Biochemist: What is the target?

Structural biologist: It is a Streptomyces protein with a DsbA-like thioredoxin domain, and this sequence may cover only that domain. All structures and binding effects here are model predictions rather than experimental findings.

Biochemist: The binder is a nanobody, numbered sequentially along its chain.

Target: MQRQLVTYAFDAYCGWCYGFGPTVRAFAETNADRIEVRVLSGGLFTGPRAKPVGEYPYIPQADARIGELTGAVFGEGYAKAFAEGTAVLDSADAATALAALTRQAPERALEFAGALQRAWYVDGRSLSDPATLHAVAAGQGGIDPDAVLAAYADPGTRRAAREEFREVRRLGVESFPSLLLHTPDGVRRLGGPMTTAQELTHAIGAR

Starting nanobody: QVQLQESGGGLVQPGGSLRLSCAASGTIISDYGMGWYRQAPGKERELVASIINYGIPWYAESVEGRFTISRDNVKNTLYLQMNSLKPEDTAMYYCRDFFSDSWGQGTQVTVSS

Predicted starting complex, target first:
């Protein structure tokens, strides 16, 4: 029997996804022998929603709540970027950046997602800036930053990232983050942003 | 513990309008998301519209352009404005809080001439 497929639907600009990162990584590590985690970007800020961060007045309140409930750290660089208010939240750019990284090492997708999220939520670096992607790639062991930037520039990478948005909608995802277990009978939701790694492990069943 | 109470359903002619309300009480994490679902007789419950992270709305293709979801965080009330109603919109409409996975009891919408 092959490992069961679990889809993690998220967005790099989603604060609840940032707060859930440690949990989903622990869940994937604990169950690596029996699950395969596929990471899909959901496209939270696409088209007309790709606006400067300063045009989203509810973000500071949401971030405070997320930090309180999850322990997630929102860094000084992020606070400065938000105060300036000009960085455009573009989920297509962020998803393309993640796809460029995962082309180099598909099995490290959760690790790369975390690194991109920290670049924004700790350091306040735009995920639309190729310099951000270069720096993230350089910080990963065994990853060639020039190869990542070449992949980012390849229009096929952007097309693949946008196809992930369509797949997330096809899967019926209601909000981010979502974990979905694929079974012969269909797709079943495992939990949401406050579900613990132990609860997720229980939900996939006994070994 | 979250409790949800829908209201505003009724009988309306094709092309008409209704506004559904969902009053929420208890501990609410509105910044994760809430949504409206519907279930026609013999059909499965389907997501119609939601407001998720940071107030971002989403709509099923069948209702986009006709329905508008909104939320009043002071009143803790989720709304669904339904315009240009069609017989195919006839269903029991349910409110759901995604964080607590709580559901309301539903309000009936019937579109008939």
């Amino acid at each position: 029997m092959q490992r069961q497929l679990v889809t993690y639907a998220f967005d790099a600009y989603c604060g609840w996804c940032y707060g859930f990162g440690p949990t989903v990584r622990a869940f994937a590590e604990t169950n690596a022998d029996r699950i395969e985690v596929r990471v899909l970007s959901g496209g939270l800020f696409t088209g007309p929603r790709a606006k400067p961060v300063g045009e989203y007045p509810y973000i500071p309140q949401a971030d405070a709540r997320i930090g309180e409930l999850t322990g997630a750290v929102f860094g000084e660089g992020y606070a400065k970027a938000f105060a300036e208010g000009t960085a455009v939240l573009d989920s297509a750019d962020a998803a393309t950046a993640l796809a460029a990284l995962t082309r180099q090492a598909p099995e490290r997708a959760l690790e790369f997602a975390g690194a991109l999220q920290r670049a924004w939520y700790v350091d306040g670096r735009s995920l639309s800036d190729p310099a951000t992607l270069h720096a993230v790639a350089a910080g990963q062991g065994g990853i060639d930053p020039d190869a990542v930037l070449a992949a980012y520039a390849d229009p096929g990478t952007r097309r693949a990232a946008r196809e992930e948005f369509r797949e997330v909608r096809r899967l019926g995802v209601e909000s981010f983050p979502s974990l979905l277990l694929h079974t012969p009978d269909g797709v079943r939701r495992l939990g949401g942003p406050m579900t613990t790694a132990q609860e997720l492990t229980h939900a996939i069943g006994a070994r | 513990q979250v409790q949800l109470q829908e209201s505003g359903g009724g009988l309306v002619q094709p092309g008409g309008s209704l506004r559904l309300s969902c009053a929420a009480s208890g501990t609410i994490i509105s910044d994760y998301g809430m949504g409206w679902y519907r279930q026609a007789p013999g059909k499965e419950r389907e997501l119609v519209a939601s407001i998720i992270n940071y107030g971002i709305p989403w709509y099923a293709e069948s209702v986009e352009g006709r329905f508008t979801i909104s939320r009043d965080n002071v009143k803790n009330t989720l709304y669904l404005q339904m315009n240009s109603l069609k017989p195919e919109d006839t269903a029991m409409y349910y409110c759901r809080d995604f964080f607590s996975d709580s559901w309301g009891q539903g309000t009936q919408v019937t579109v008939s001439s």

Where does it sit?

Structural biologist: Its CDR loops cover a largely nonpolar patch that includes the target's Trp16, Leu44, Phe45, Phe176 and Pro193. Charged target residues such as Arg49, Arg65, Glu174 and Arg189 lie alongside. We compare each variant with the incumbent, the best design so far.

Biochemist: What happens with Tyr32 to Asp in CDR1, plus Asp101 to Pro in CDR3?

Structural biologist: Predicted affinity falls sharply, and the variant cannot be placed reliably. Tyr32 lies against the target's Trp16, Phe176 and Pro193 and hydrogen-bonds to Ser175 and the Pro177 backbone, whereas Asp101 only grazes Arg189. Replacing that ring with a small charged group is the likelier cause, though the edits aren't separated.

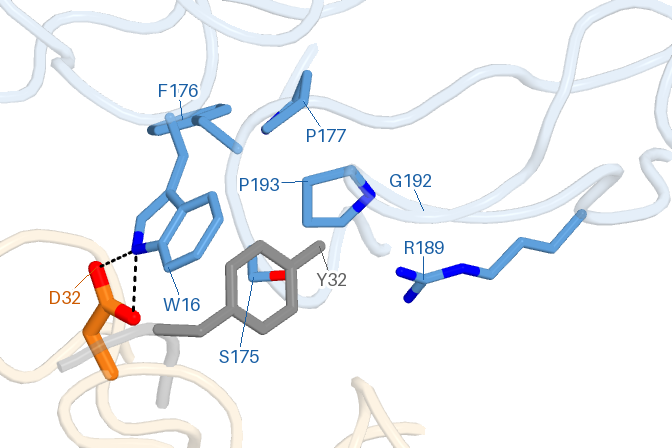
Tyr32 to Asp near the target's Trp16, Phe176 and Pro193, with the old side chain gray, the new one orange and target residues blue. Only one of the repeated predictions is pictured each time, with dashes for its possible hydrogen bonds; the text goes by what most predictions agree on, which may be fewer bonds.

Biochemist: And Arg96 to Phe, in CDR3?

Structural biologist: That is a predicted loss. Arg96 forms a salt bridge with the target's Glu174, despite the like charge of Arg189 nearby. Phe gives up the bridge and only brushes Arg189. The binder's Asp101 now pairs with Arg189, apparently without compensating.

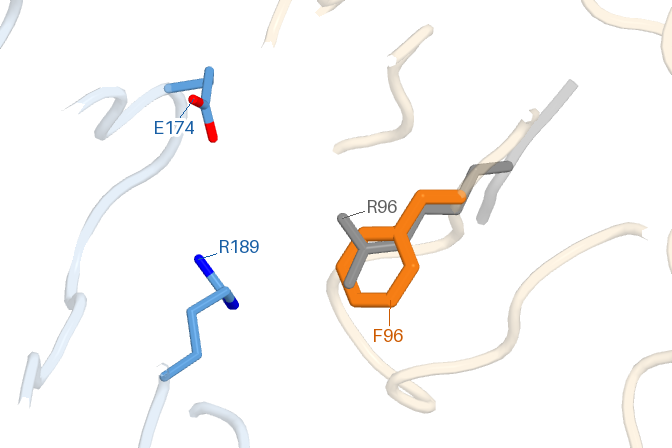
Arg96 to Phe beside the target's Glu174 and Arg189.

Biochemist: What about Ile29 to Val in CDR1, with Tyr54 to Arg in CDR2?

Structural biologist: The pair is predicted to impair binding severely, leaving no dependable pose. Ile29 touches the target's Trp16 and Arg65. Tyr54 nestles among Leu44, Phe45, Ile59 and Ala62 and hydrogen-bonds to the Gly15 backbone. Arg probably suits that nonpolar pocket poorly, although shortening Ile29 may contribute.

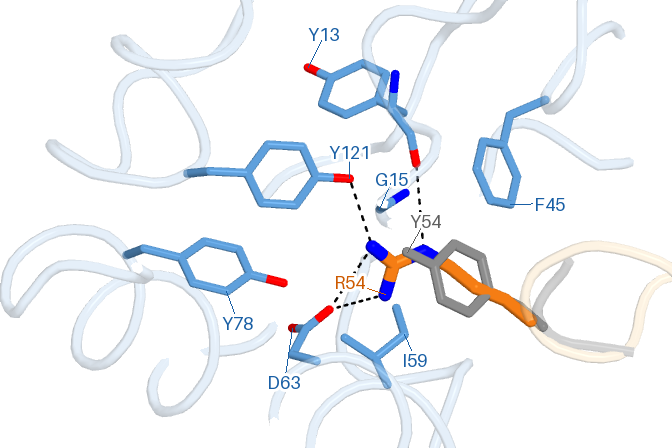
Tyr54 to Arg with the target's Gly15, Phe45, Ile59 and Asp63.

Biochemist: Suppose Asp31 goes to Ser in CDR1, and Tyr54 to Asn.

Structural biologist: By the model, that is far less likely to bind, and its placement is uncertain. Asp31 rests on the target's Ala62. Asn is polar and much shorter than Tyr, so it may leave the pocket unfilled, but either edit could matter.

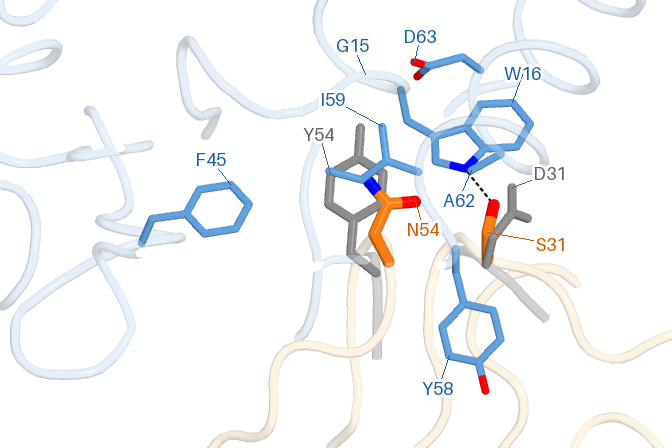
Tyr54 to Asn and Asp31 to Ser near the target's Phe45, Ile59 and Ala62.

Biochemist: How does Thr27 to Val fare, in CDR1?

Structural biologist: Predicted affinity is essentially unchanged, so the incumbent stays. Thr27 just reaches the target's Arg65, and Val makes no lasting contact, which suggests a peripheral position.

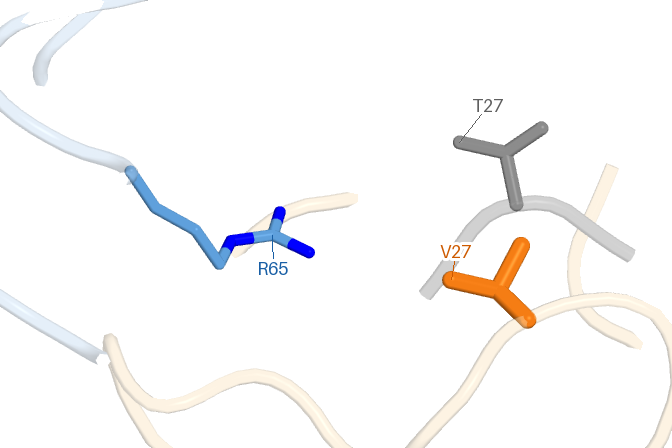
Thr27 to Val and the target's Arg65.

Biochemist: And Asp31 to Pro?

Structural biologist: Predicted affinity falls. Pro still meets the target's Ala62, but the binder's Ile29 loses Trp16 and Arg65, and Tyr32 trades its backbone hydrogen bond to Ser175 for one from its side chain. Proline's constrained backbone may reshape CDR1, outweighing new contacts from the binder's Tyr37 and Ile56.

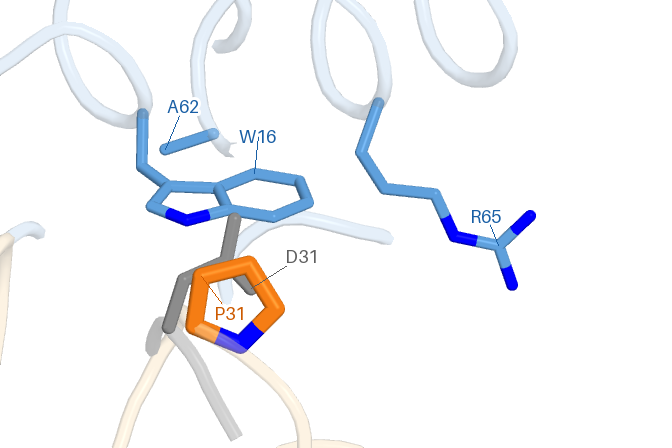
Asp31 to Pro with the target's Trp16, Ala62 and Arg65.

Biochemist: What do Ile29 to Arg and Tyr32 to Ile do together?

Structural biologist: They bring a large predicted loss. Arg29 leaves the target's Trp16 and scarcely meets Arg65. Ile32 retains only Trp16, shedding the tyrosine's other packing and its hydrogen bonds, while the binder's Asn53 loses its bond to the Phe176 backbone. Hydrophobicity alone seems insufficient at position 32, though Arg29 may share the blame.

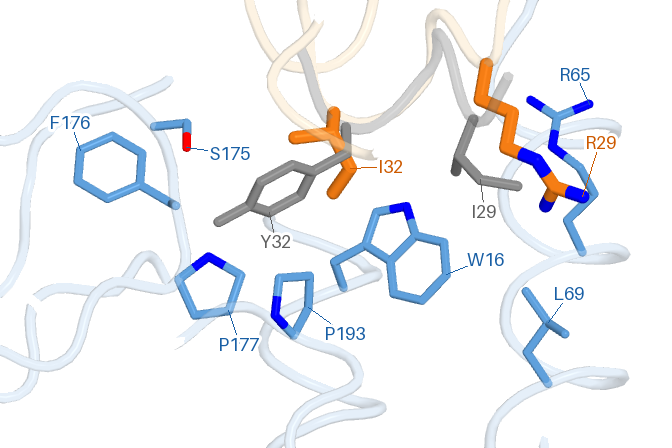
Tyr32 to Ile and Ile29 to Arg near the target's Trp16, Arg65 and Phe176.

Biochemist: Take Tyr54 to Leu with Pro57 to Tyr, both in CDR2.

Structural biologist: This is predicted to impair binding. Leu54 holds only the target's Ile59 and cannot replace the hydrogen bond to Gly15. Its nonpolar character may preserve part of the fit. Position 57 has no persistent target contact either way, but removing proline could affect the loop.

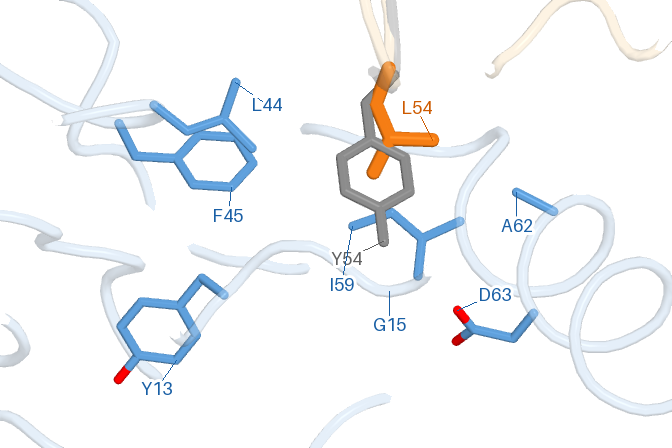
Tyr54 to Leu among the target's Gly15, Leu44, Phe45, Ile59 and Ala62.

Biochemist: What about Ile56 to Arg, in the same loop?

Structural biologist: Predicted affinity drops steeply, and no trustworthy pose emerges. Ile56 sits against the target's Leu44, Phe45 and Arg49. A long, positively charged side chain plausibly fits that snug, oily spot badly, particularly beside another arginine.

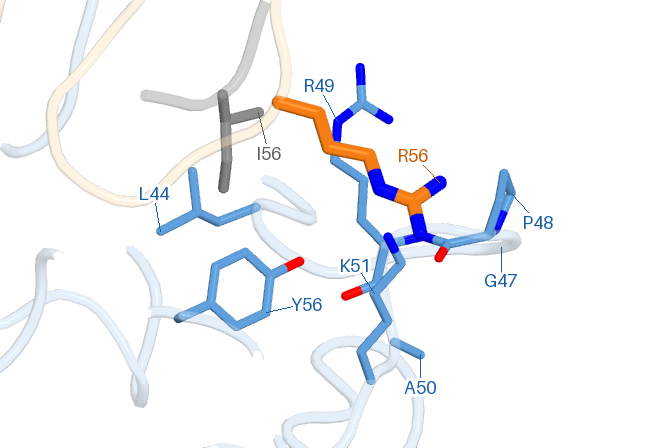
Ile56 to Arg, laid onto the earlier design's pose, near the target's Leu44 and Arg49.

Biochemist: And Tyr32 to His with Tyr54 to Asp?

Structural biologist: That gives a large predicted loss, with the binder's position unresolved. Both tyrosines combine broad packing with hydrogen bonds to the target's backbone. His is shorter, and Asp would bring charge into a nonpolar pocket, so both could hurt.

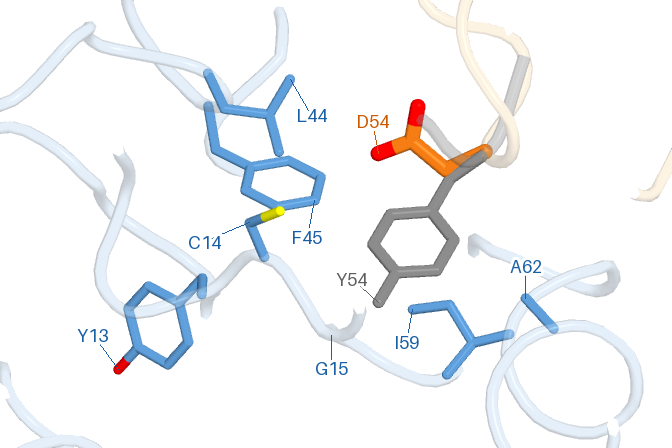
Tyr54 to Asp, laid onto the earlier design's pose, with the target's Gly15, Phe45 and Ile59.

Biochemist: How about Ile52 to His and Ile56 to Trp, in CDR2?

Structural biologist: The model makes this much less likely to bind and cannot settle on a pose. Both isoleucines contact the target's Leu44, and Ile52 also touches Ser175. His adds polarity and Trp adds bulk, either of which might disrupt that fit.

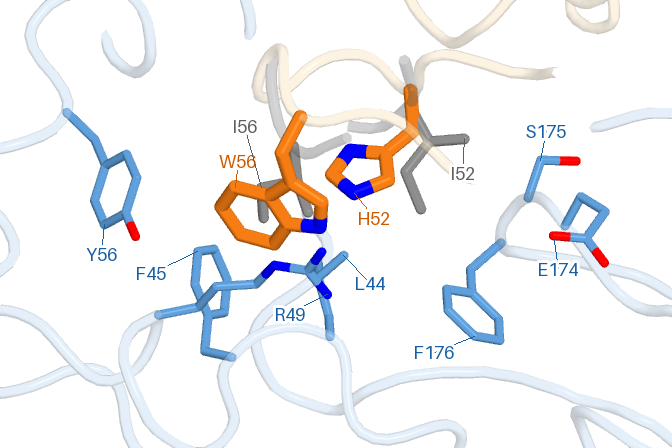
Ile56 to Trp and Ile52 to His around the target's Leu44, Phe45 and Ser175.

Biochemist: What comes of Ile29 to Thr with Tyr54 to Thr?

Structural biologist: Predicted affinity falls a long way, with no reliable placement. Both side chains become smaller and more polar, presumably covering less of the target's Trp16 and the Phe45 pocket. Their separate effects are unknown.

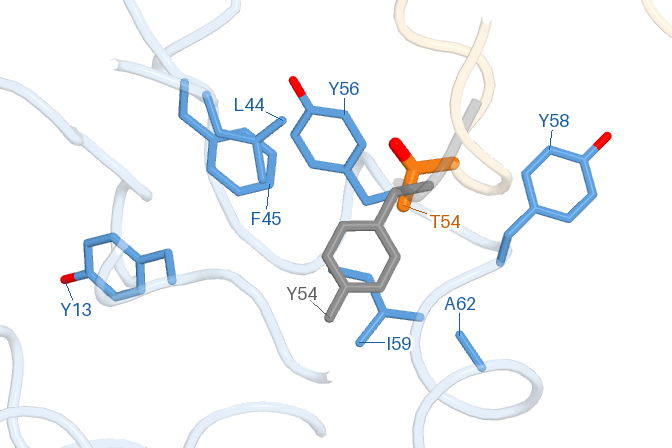
Tyr54 to Thr, laid onto the earlier design's pose, near the target's Leu44, Phe45 and Ile59.

Biochemist: And Phe98 to His, in CDR3?

Structural biologist: That is a predicted gain, and it becomes the incumbent. Like Phe, His lies against the target's Glu174, where a polar ring may be more comfortable. Packing also appears elsewhere: the binder's Tyr37 on Glu174, Asn53 on Phe176 and Trp58 on Arg169.

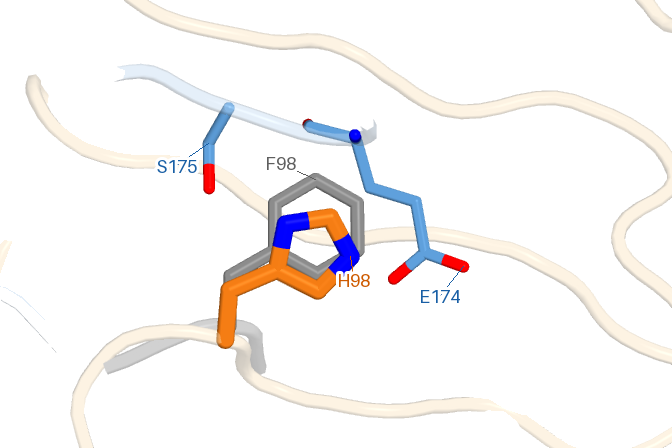
Phe98 to His beside the target's Glu174 and Ser175.

Biochemist: With His98 in place, what does Trp58 to Arg do in CDR2?

Structural biologist: Predicted affinity rises, so Arg58 is carried forward. Trp's contacts with the target's Arg169 and Phe176 give way to a hydrogen bond to the Gly43 backbone, and His98 adds a backbone hydrogen bond to Arg189. However, Arg58 approaches the like-charged Arg49, the binder's Tyr37 loses Glu174, and Ile29 loses Arg65. The contacts don't clearly explain the gain.

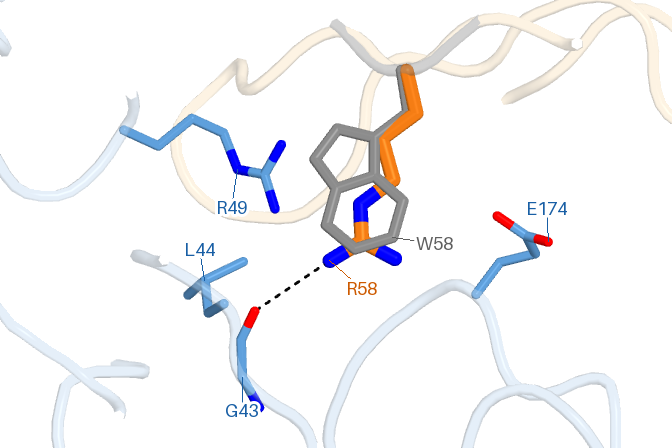
Trp58 to Arg, with the old binder laid onto the new pose, near the target's Gly43 and Arg49.

Biochemist: What about Ile28 to His, in CDR1?

Structural biologist: The model sees no appreciable change, and the incumbent keeps Ile. It only skims the target's Arg65, and His finds no stable partner, so this position seems to contribute little.

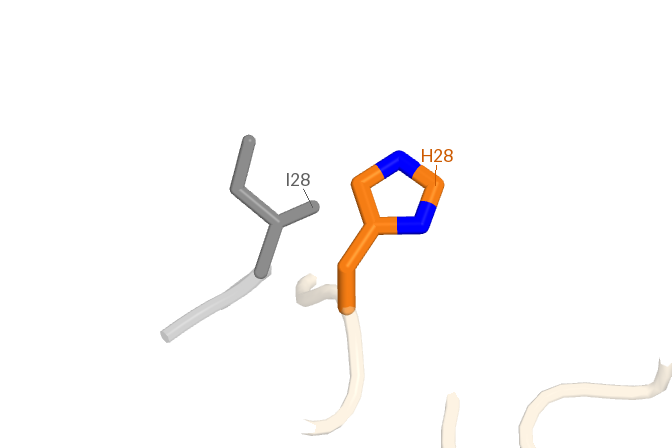
Ile28 to His, with no target residue close enough to be drawn.

Biochemist: And Ile29 to Tyr in CDR1, with Phe99 to Ala in CDR3?

Structural biologist: Together they are predicted to improve binding, and both are kept. Tyr29 extends beyond the target's Trp16 to Leu69 and Met194. Ala99 gives up Trp16 and Met194 but keeps Pro193 and a backbone hydrogen bond to Arg189. Shrinking one side chain may make room for the other, though neither edit appears alone. The binder's Asp31 also gains a salt bridge with Arg65, and Tyr37 regains Glu174.

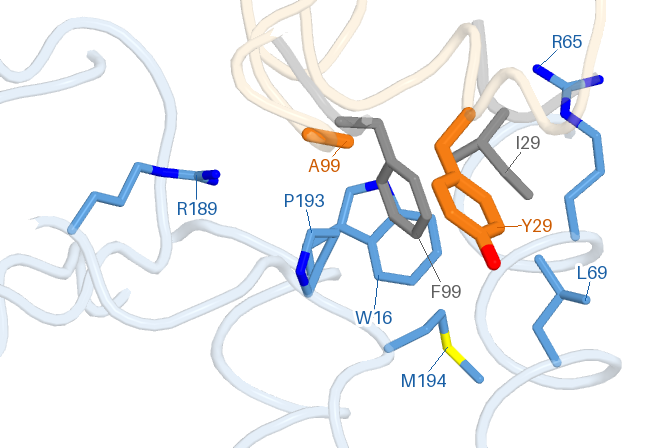
Phe99 to Ala and Ile29 to Tyr near the target's Trp16, Leu69, Pro193 and Met194.

Biochemist: Which design is best overall?

Structural biologist: That variant, carrying Tyr29, Arg58, His98 and Ala99. It is a large predicted gain over the start, with a confidently modelled interface.

Final nanobody: QVQLQESGGGLVQPGGSLRLSCAASGTIYSDYGMGWYRQAPGKERELVASIINYGIPRYAESVEGRFTISRDNVKNTLYLQMNSLKPEDTAMYYCRDHASDSWGQGTQVTVSS

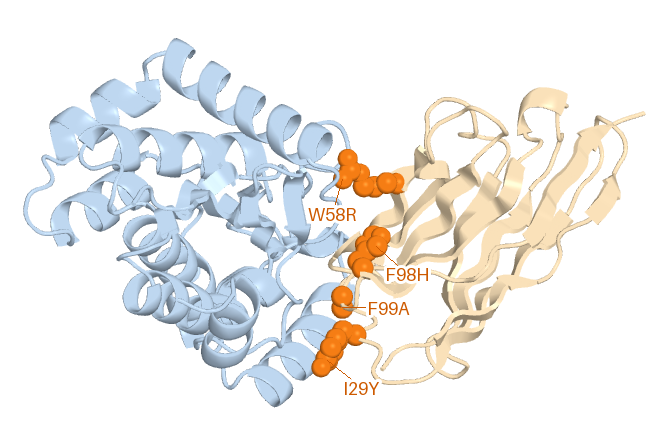
The final complex, with the target pale blue, the binder pale orange and side chains that differ from the start as orange spheres.

Biochemist: So what does this target want from a binder?

Structural biologist: The predictions favor tyrosines at binder positions 32 and 54, packing into the target's Trp16 and Phe45 regions while hydrogen-bonding to its backbone. Every variant replacing either is a predicted loss, though each includes a second edit. Compact hydrophobic residues look best at 52 and 56, against the target's Leu44, with Asn53 bonding to the Phe176 backbone.

Near the target's Glu174, the model prefers polar partners: His98, which also hydrogen-bonds to Ser175 in the final design, and Arg over Phe at 96, although that salt bridge doesn't persist. It also favors Arg over Trp at 58, Asp31 facing the target's Arg65, and a large ring at 29 paired with a small residue at 99. Binder positions 27 and 28 appear tolerant. The predictions argue against proline at 31, arginine at 56, and small or charged replacements for the two central tyrosines.